Designing a minibinder against a transglutaminase-like superfamily protein

This site on a transglutaminase-like superfamily protein poses a mixed chemical problem. Its helices and loops expose hydrophobic side chains among amides, hydroxyls and charges, so a binder has to cover the greasy parts while replacing the hydrogen bonds that polar groups make with water. All structures and binding changes here are computed predictions, not measurements.

Target sequence: MSLEFLNIANLLTKNQTLNQKIITLFYTVRDIPYGNIGSRNAIDVYKQNKGTCSGKHALLKELYVAIGVEVKEFIVMHSFNEIGVDFPKKVQQILDNTNIVDPHNFIKIKVNNQWLTIDATWNLQLKQFNFPINEIWNGNKSMPISVKCTNEVYETTQPEKLKKELIQKLPKKVQNQRLLFLKECTKWLDSV

Starting binder: MRKIISRSITVRQYEADDQKFLMIQFFAKLEKGHPLVKGTARNKEEGEEILEEAIEEAEREGDEELVRALREILEEFRRKVEELE

Predicted complex (target, then binder):
Amino acid sequence: MSLEFLNIANLLTKNQTLNQKIITLFYTVRDIPYGNIGSRNAIDVYKQNKGTCSGKHALLKELYVAIGVEVKEFIVMHSFNEIGVDFPKKVQQILDNTNIVDPHNFIKIKVNNQWLTIDATWNLQLKQFNFPINEIWNGNKSMPISVKCTNEVYETTQPEKLKKELIQKLPKKVQNQRLLFLKECTKWLDSV
Amino acid sequence: MRKIISRSITVRQYEADDQKFLMIQFFAKLEKGHPLVKGTARNKEEGEEILEEAIEEAEREGDEELVRALREILEEFRRKVEELE
């Protein structure tokens, strides 16, 4: 926990109830544009106003912890082939040739003695491409995870270490095609 | 000459505990610089003040490219806020 994240959270949520703060911080992070900045550090995501599911959820965790909310971190395995996004032709061709498996970050928070699923991955501008965005959340129940989940779900205190291990277990061809897919997808998303 | 390599403005109306909130996040970054402006505002007047102050500072520094970028952000901000009203 750092004073920096407490200061950020207080600025964003001044004069709000705890429930209002929880909702405000979700929308704040969800609306950060999705994209790769070469870092998954929470403060870099905030400062650069860009991040992937890894960095955005690291930031959201730090903000929730700063206001006294309990957080658990998770990884779920999914396939980008099943997410239903309107990818451009060049990106879609990679998916047509290979099943692109990826570990996805999300979190849970404790509200009223219940653990609620939170997924702030996709910013609202991506709706035009059919990304599975959590558009509206009223704070009283779990939201859907923003990928098509498999049953392979992990709770972890070291999500980036676990992601590396999970990727290394994939067939080498899939690992290579996953990198190509992410590169081409990032180029596309940077252009929109 | 510097280029704007990233800019965004997000205007969000949401509800929490049956109370309506507005959140405006804006950001601009030059190719070789720090973010030019990053701010969060909770109403139209607050957002205009932040952006107008940033424009005045850019004008004092003679940074014409930054002034133009910030004016574009201010115009988009006003348009998006009016769409909510």

The 85-residue binder meets the target mainly through three strands and their loops. Each variant is built on the running best, initially the starting design, and compared with it.

D17H+F27D makes the binder a far poorer predicted binder of the target. Originally, the binder's loop residue Asp17 hydrogen bonds to target Thr17 and Asn19, while Phe27, on its second strand, rests against target Gln48 and Asn49. The variant has no reliable pose, so I can't assign blame.

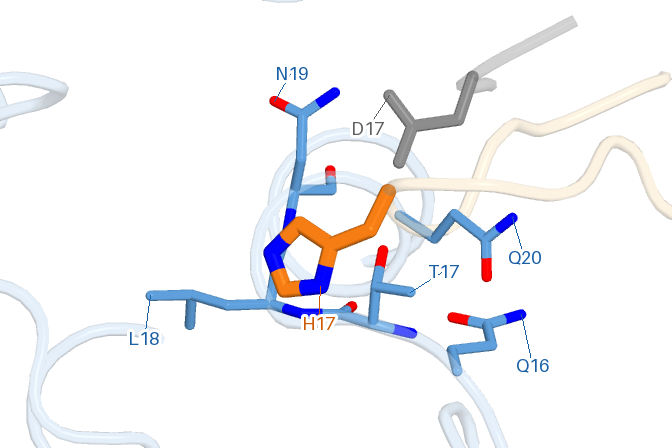
D17H overlaid on the earlier pose near target Thr17, Asn19 and Gln20, with the old side chain gray, the new one orange and target residues blue. Throughout, dashed lines are the polar contacts of just the one model drawn; a bond that most other predictions lack is treated as absent in the text.

Here's the takeaway for A16G+D17E: predicted binding deteriorates sharply. Ala16, on the binder's first strand, sits against target Gln20 and Ile23, with a backbone hydrogen bond to Gln20. Glycine removes the methyl and frees the backbone, which may explain why no convincing complex emerges.

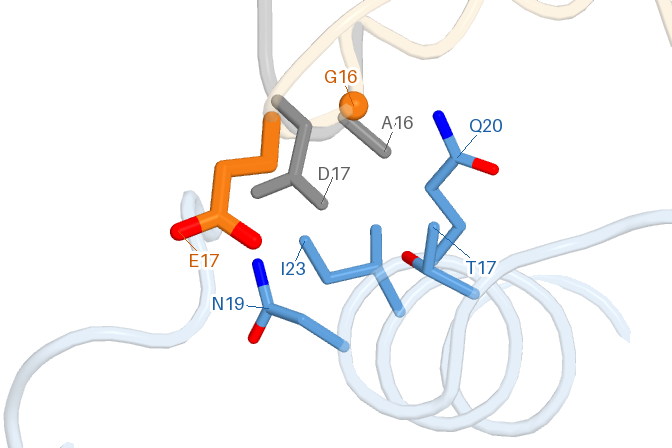
A16G+D17E overlaid on the earlier pose near target Thr17, Asn19, Gln20 and Ile23.

What R12L+D17E produces is tighter predicted binding. Binder Arg12, on the first strand, lay against target Tyr27 but near the like charge of target Arg30. Leucine keeps the ring contact and presumably relieves the repulsion, while binder Glu17 retains both of aspartate's hydrogen bonds. Both changes enter the running best, which also casts suspicion on glycine in the previous variant.

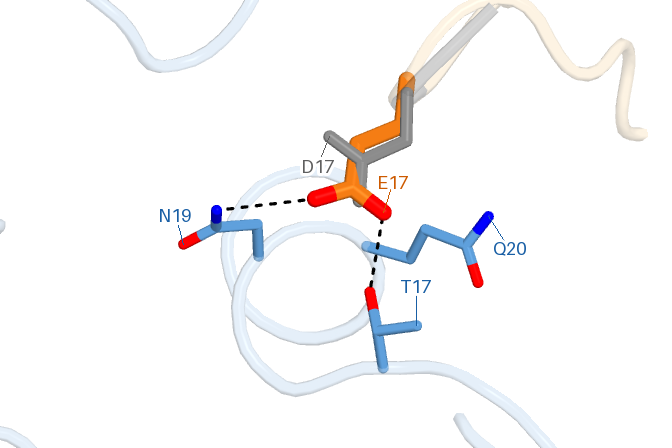
D17E beside target Thr17, Asn19 and Gln20.

Note on L12I+A16R: modelled binding goes down steeply. Binder Ile12 still touches target Tyr27, but Arg16 trades alanine's contacts for target Asn19 and hydrogen bonds to Asn138 and Asn140. The pose shifts, and binder Tyr14 loses target Thr24 and Tyr27. The new bonds apparently don't compensate.

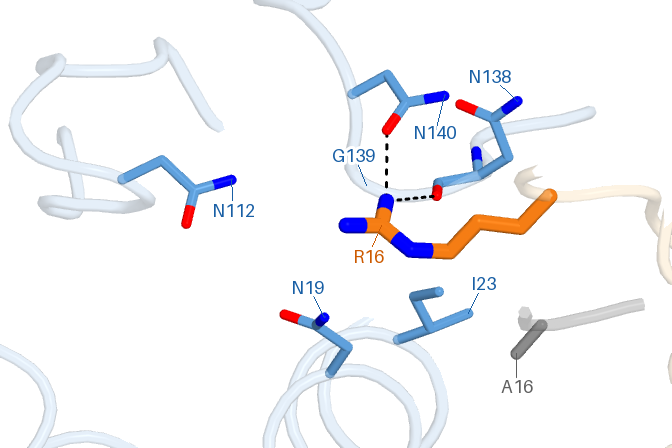
A16R near target Asn19, Asn138 and Asn140, with the old binder overlaid on the new pose.

When E17H+Q25M is introduced, predicted binding declines heavily. Gln25, on the binder's second strand, only grazes the target around Thr28 and Asp31, whereas binder Glu17 makes hydrogen bonds. No pose is dependable, but losing the carboxylate seems the likelier problem.

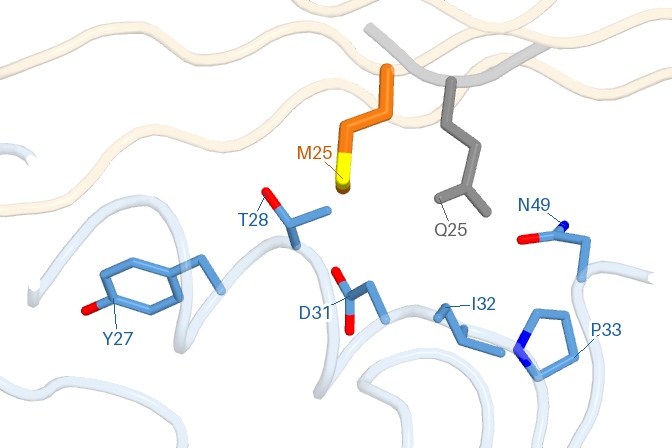
Q25M overlaid on the earlier pose near target Thr28, Asp31 and Asn49.

With E17L+H34E, computed binding weakens greatly. Binder Leu17 touches target Asn19 and Ile23, but its side chain cannot replace glutamate's hydrogen bonds. The binder's loop residue His34 had brushed target Lys47, yet Glu34 finds no steady partner despite its complementary charge. Binder Tyr14 also loses target Thr24.

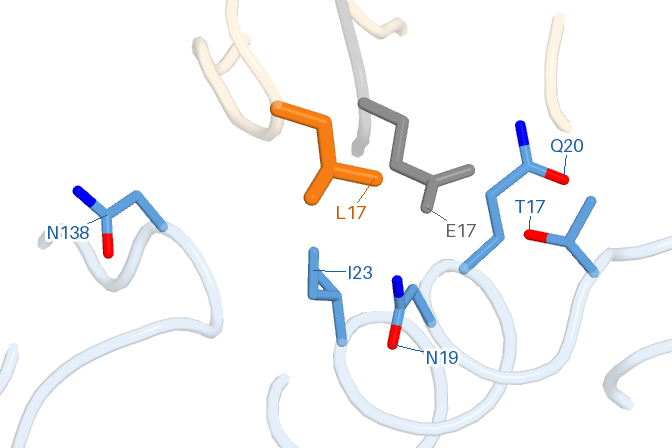
E17L among target Thr17, Asn19, Gln20 and Ile23.

F21R+Q25T gives a roughly equivalent predicted binder. Phe21, on the binder's second strand, covered target Gln16 and Gln20, while arginine scarcely reaches Gln20. Binder Thr25 gains contact with target Tyr27 and a hydrogen bond to Asp31, but the pose shifts and binder Tyr14 loses target Thr24 and Tyr27. Gains and losses may cancel, and neither change is kept.

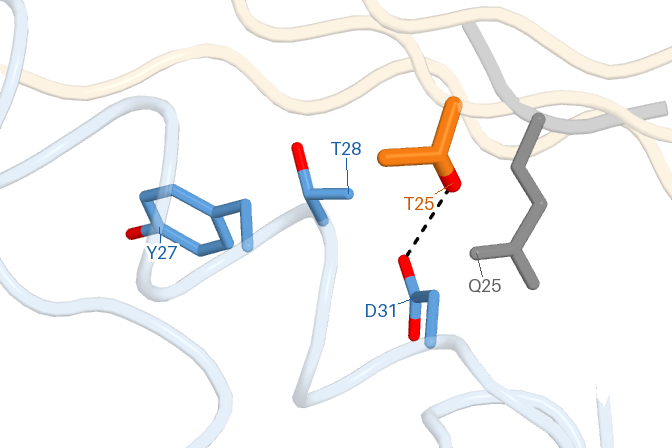
Q25T near target Tyr27, Thr28 and Asp31, with the old binder overlaid on the new pose.

For Y14I+M23Y, predicted binding deteriorates badly. Tyr14, on the binder's first strand, spans target Ile23, Thr24 and Tyr27 and hydrogen bonds to Thr24. Isoleucine has neither its reach nor its hydroxyl. Tyrosine might also be too rigid where binder Met23 lies over target Thr28 and Asp31, but without a trustworthy pose these are guesses.

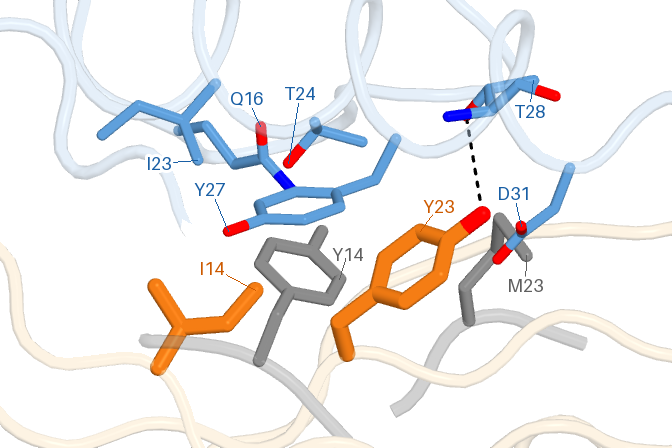
Y14I+M23Y near target Ile23, Thr24, Tyr27, Thr28 and Asp31.

A16N+E17Y produces much weaker modelled binding. It enlarges the binder's methyl against target Gln20 and Ile23 and removes its carboxylate beside target Thr17 and Asn19. Either could explain the lack of a credible pose.

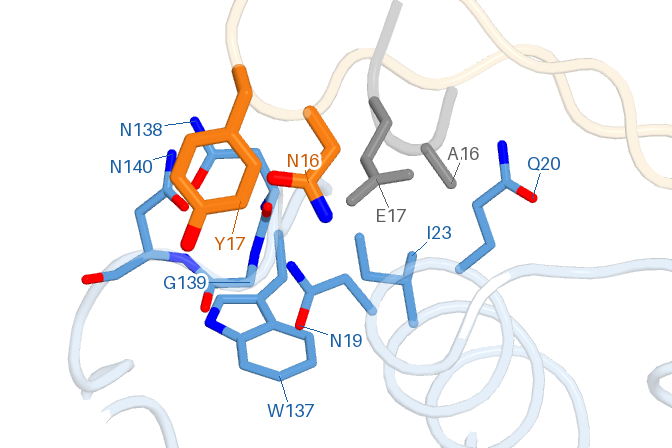
A16N+E17Y overlaid on the earlier pose near target Asn19, Gln20 and Ile23.

On F27D+T40V, predicted binding goes up. Binder Asp27 hydrogen bonds to target Asn49, plausibly suiting that amide better than phenylalanine did. On the binder's third strand, Val40 gives up threonine's hydrogen bonds to target Gln16 and the target Leu12 backbone, and nestles against that leucine instead. Binder Gln25 gains a bond to the target Asp31 backbone, and binder His34 and Leu36 pick up target Gln48 and Asn49, respectively. Both changes are carried forward and share the credit. F27D is evidently acceptable here, hinting that histidine was the trouble in D17H+F27D.

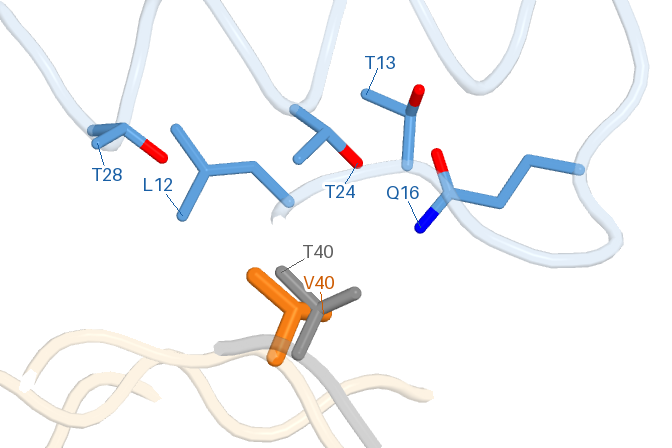
T40V beside target Leu12, Thr13 and Gln16.

When L12I+F21T goes into the new running best, computed binding declines sharply. Binder Ile12 keeps target Tyr27, but Thr21 holds none of phenylalanine's contacts. The pose shifts, breaking the hydrogen bonds from binder Tyr14 to target Thr24 and binder Ala16 to target Gln20. Both L12I variants move the binder, though each carries another suspect.

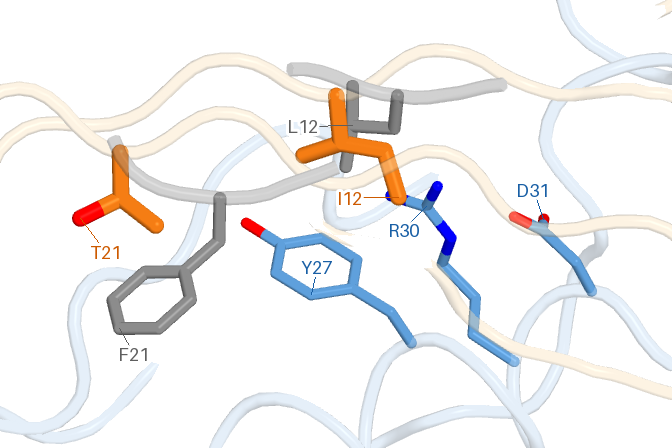
L12I+F21T with target Tyr27, Arg30 and Asp31, the old binder overlaid on the new pose.

With L12R+H34N, predicted binding weakens greatly. Binder Arg12 forms a salt bridge with target Asp31 and touches Leu124, but leaves Tyr27 and again approaches Arg30. Binder Asn34 loses histidine's contact with target Gln48, and binder Met23 and Gln25 both let go of target Asp31.

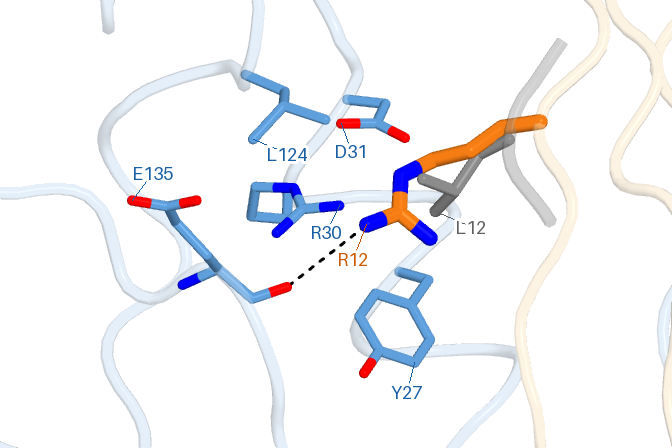
L12R among target Tyr27, Arg30, Asp31 and Leu124.

L12R+Q19E makes a far poorer binder in the model. At position 19, on the binder's second strand, glutamate preserves glutamine's hydrogen bond to target Gln20. Binder Arg12 repeats its pairing with target Asp31 beside Arg30, and binder Met23 and Gln25 again lose Asp31. I infer that this salt bridge costs more than it earns.

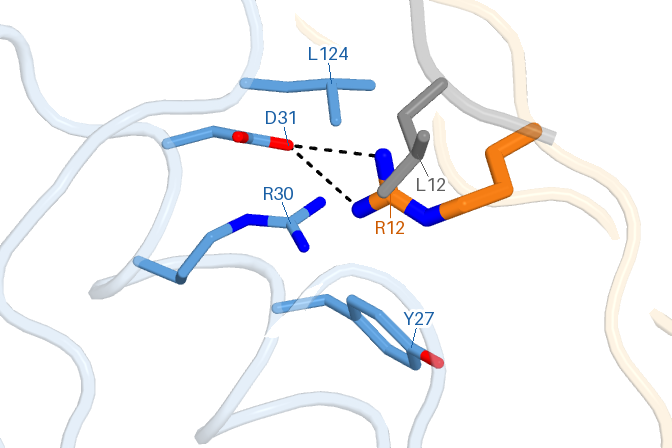
L12R near target Tyr27, Arg30 and Asp31.

The takeaway for L12W+A16L is that predicted binding deteriorates severely. Both binder positions stay hydrophobic but grow, one facing target Tyr27 and the other Gln20 and Ile23. Crowding is plausible, though no reliable pose is available to show it.

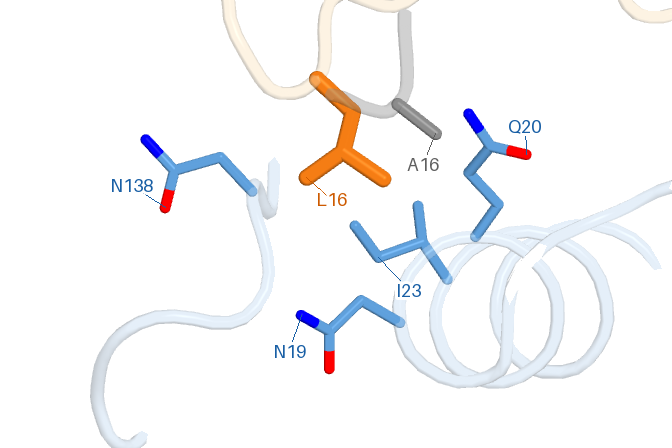
A16L near target Asn19, Gln20 and Ile23.

What E15Q+F21I produces is far weaker computed binding, with no settled pose. Glu15, on the binder's first strand, only skims target Ile23, so I suspect the loss of binder Phe21's flat ring over target Gln16 and Gln20. Still, F21R+Q25T showed that the ring can go in a different pose.

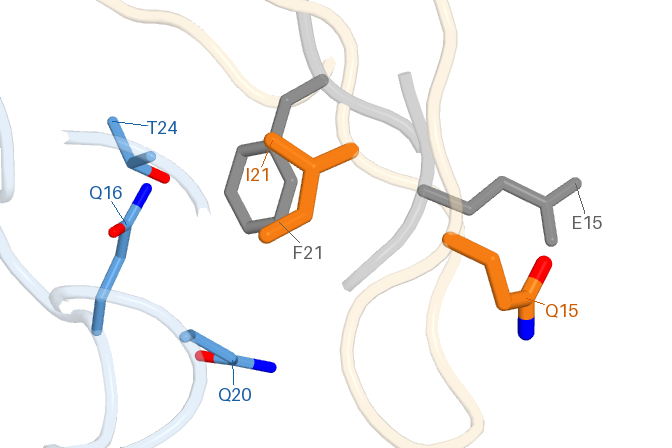
E15Q+F21I near target Gln16, Gln20 and Thr24.

Note on E15D+E17D: predicted binding goes down. Binder Asp15 skims target Ile23 as before, while the shorter Asp17 keeps its hydrogen bond to target Asn19 but loses Thr17. Reach may matter, although aspartate made both bonds in the starting design.

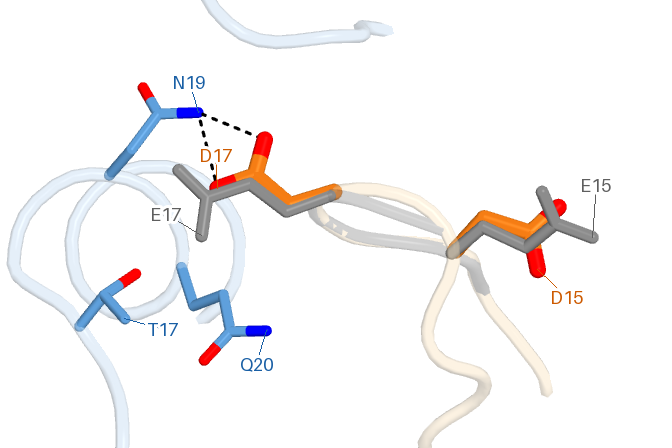
E15D+E17D with target Thr17, Asn19 and Gln20.

When A16W+L36I is introduced, modelled binding declines drastically, leaving no convincing pose. Isoleucine reshapes the binder's third-strand contact with target Lys47 and Asn49. The likelier culprit is an indole where only a methyl sat against target Gln20 and Ile23.

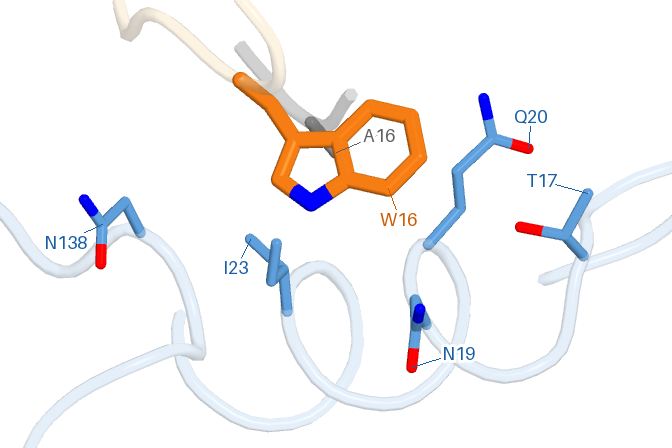
A16W near target Asn19, Gln20 and Ile23.

With E17Y+K38L, predicted binding weakens greatly. Besides the binder's loop carboxylate, this removes its third-strand Lys38, which lies along target Tyr46 and hydrogen bonds to Asn49. Both polar losses could matter, but no dependable pose separates them.

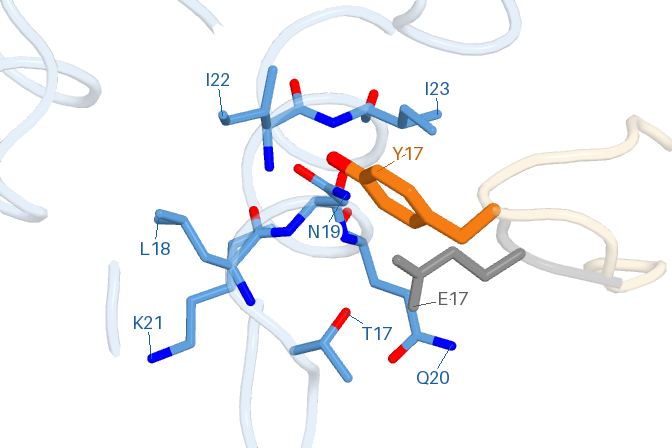
E17Y overlaid on the earlier pose near target Thr17, Asn19 and Gln20.

The overall best is R12L+D17E+F27D+T40V, predicted to bind far better than the start.

Final binder: MRKIISRSITVLQYEAEDQKFLMIQFDAKLEKGHPLVKGVARNKEEGEEILEEAIEEAEREGDEELVRALREILEEFRRKVEELE

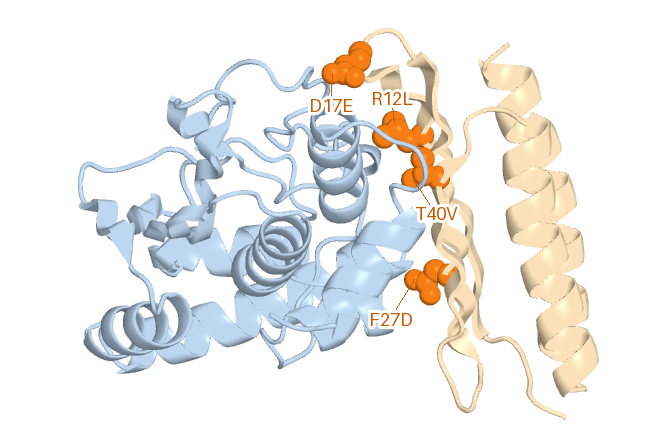
The final complex, with the target pale blue, the binder pale orange and side chains that differ from the start as orange spheres.

So what does this target want? Since changes came in pairs, individual preferences are inferences. Along the binder's first strand, the predictions favor leucine at 12 against target Tyr27, tyrosine at 14 across target Ile23, Thr24 and Tyr27, and a small alanine at 16 against target Gln20. In the following loop they favor a carboxylate at 17, preferably glutamate, for target Thr17 and Asn19.

Further along the binder, they favor Phe21 over target Gln16 and Gln20, Met23 and Gln25 around target Asp31, Asp27 and Lys38 hydrogen bonding to target Asn49, His34 and Leu36 against target Gln48 and Lys47, and hydrophobic Val40 against target Leu12.

They disfavor positive charge near target Arg30, isoleucine or tryptophan at binder position 12, glycine or extra bulk at 16, and loss of the acid at 17. New contacts that pull binder Tyr14 away from target Thr24 bring no predicted gain.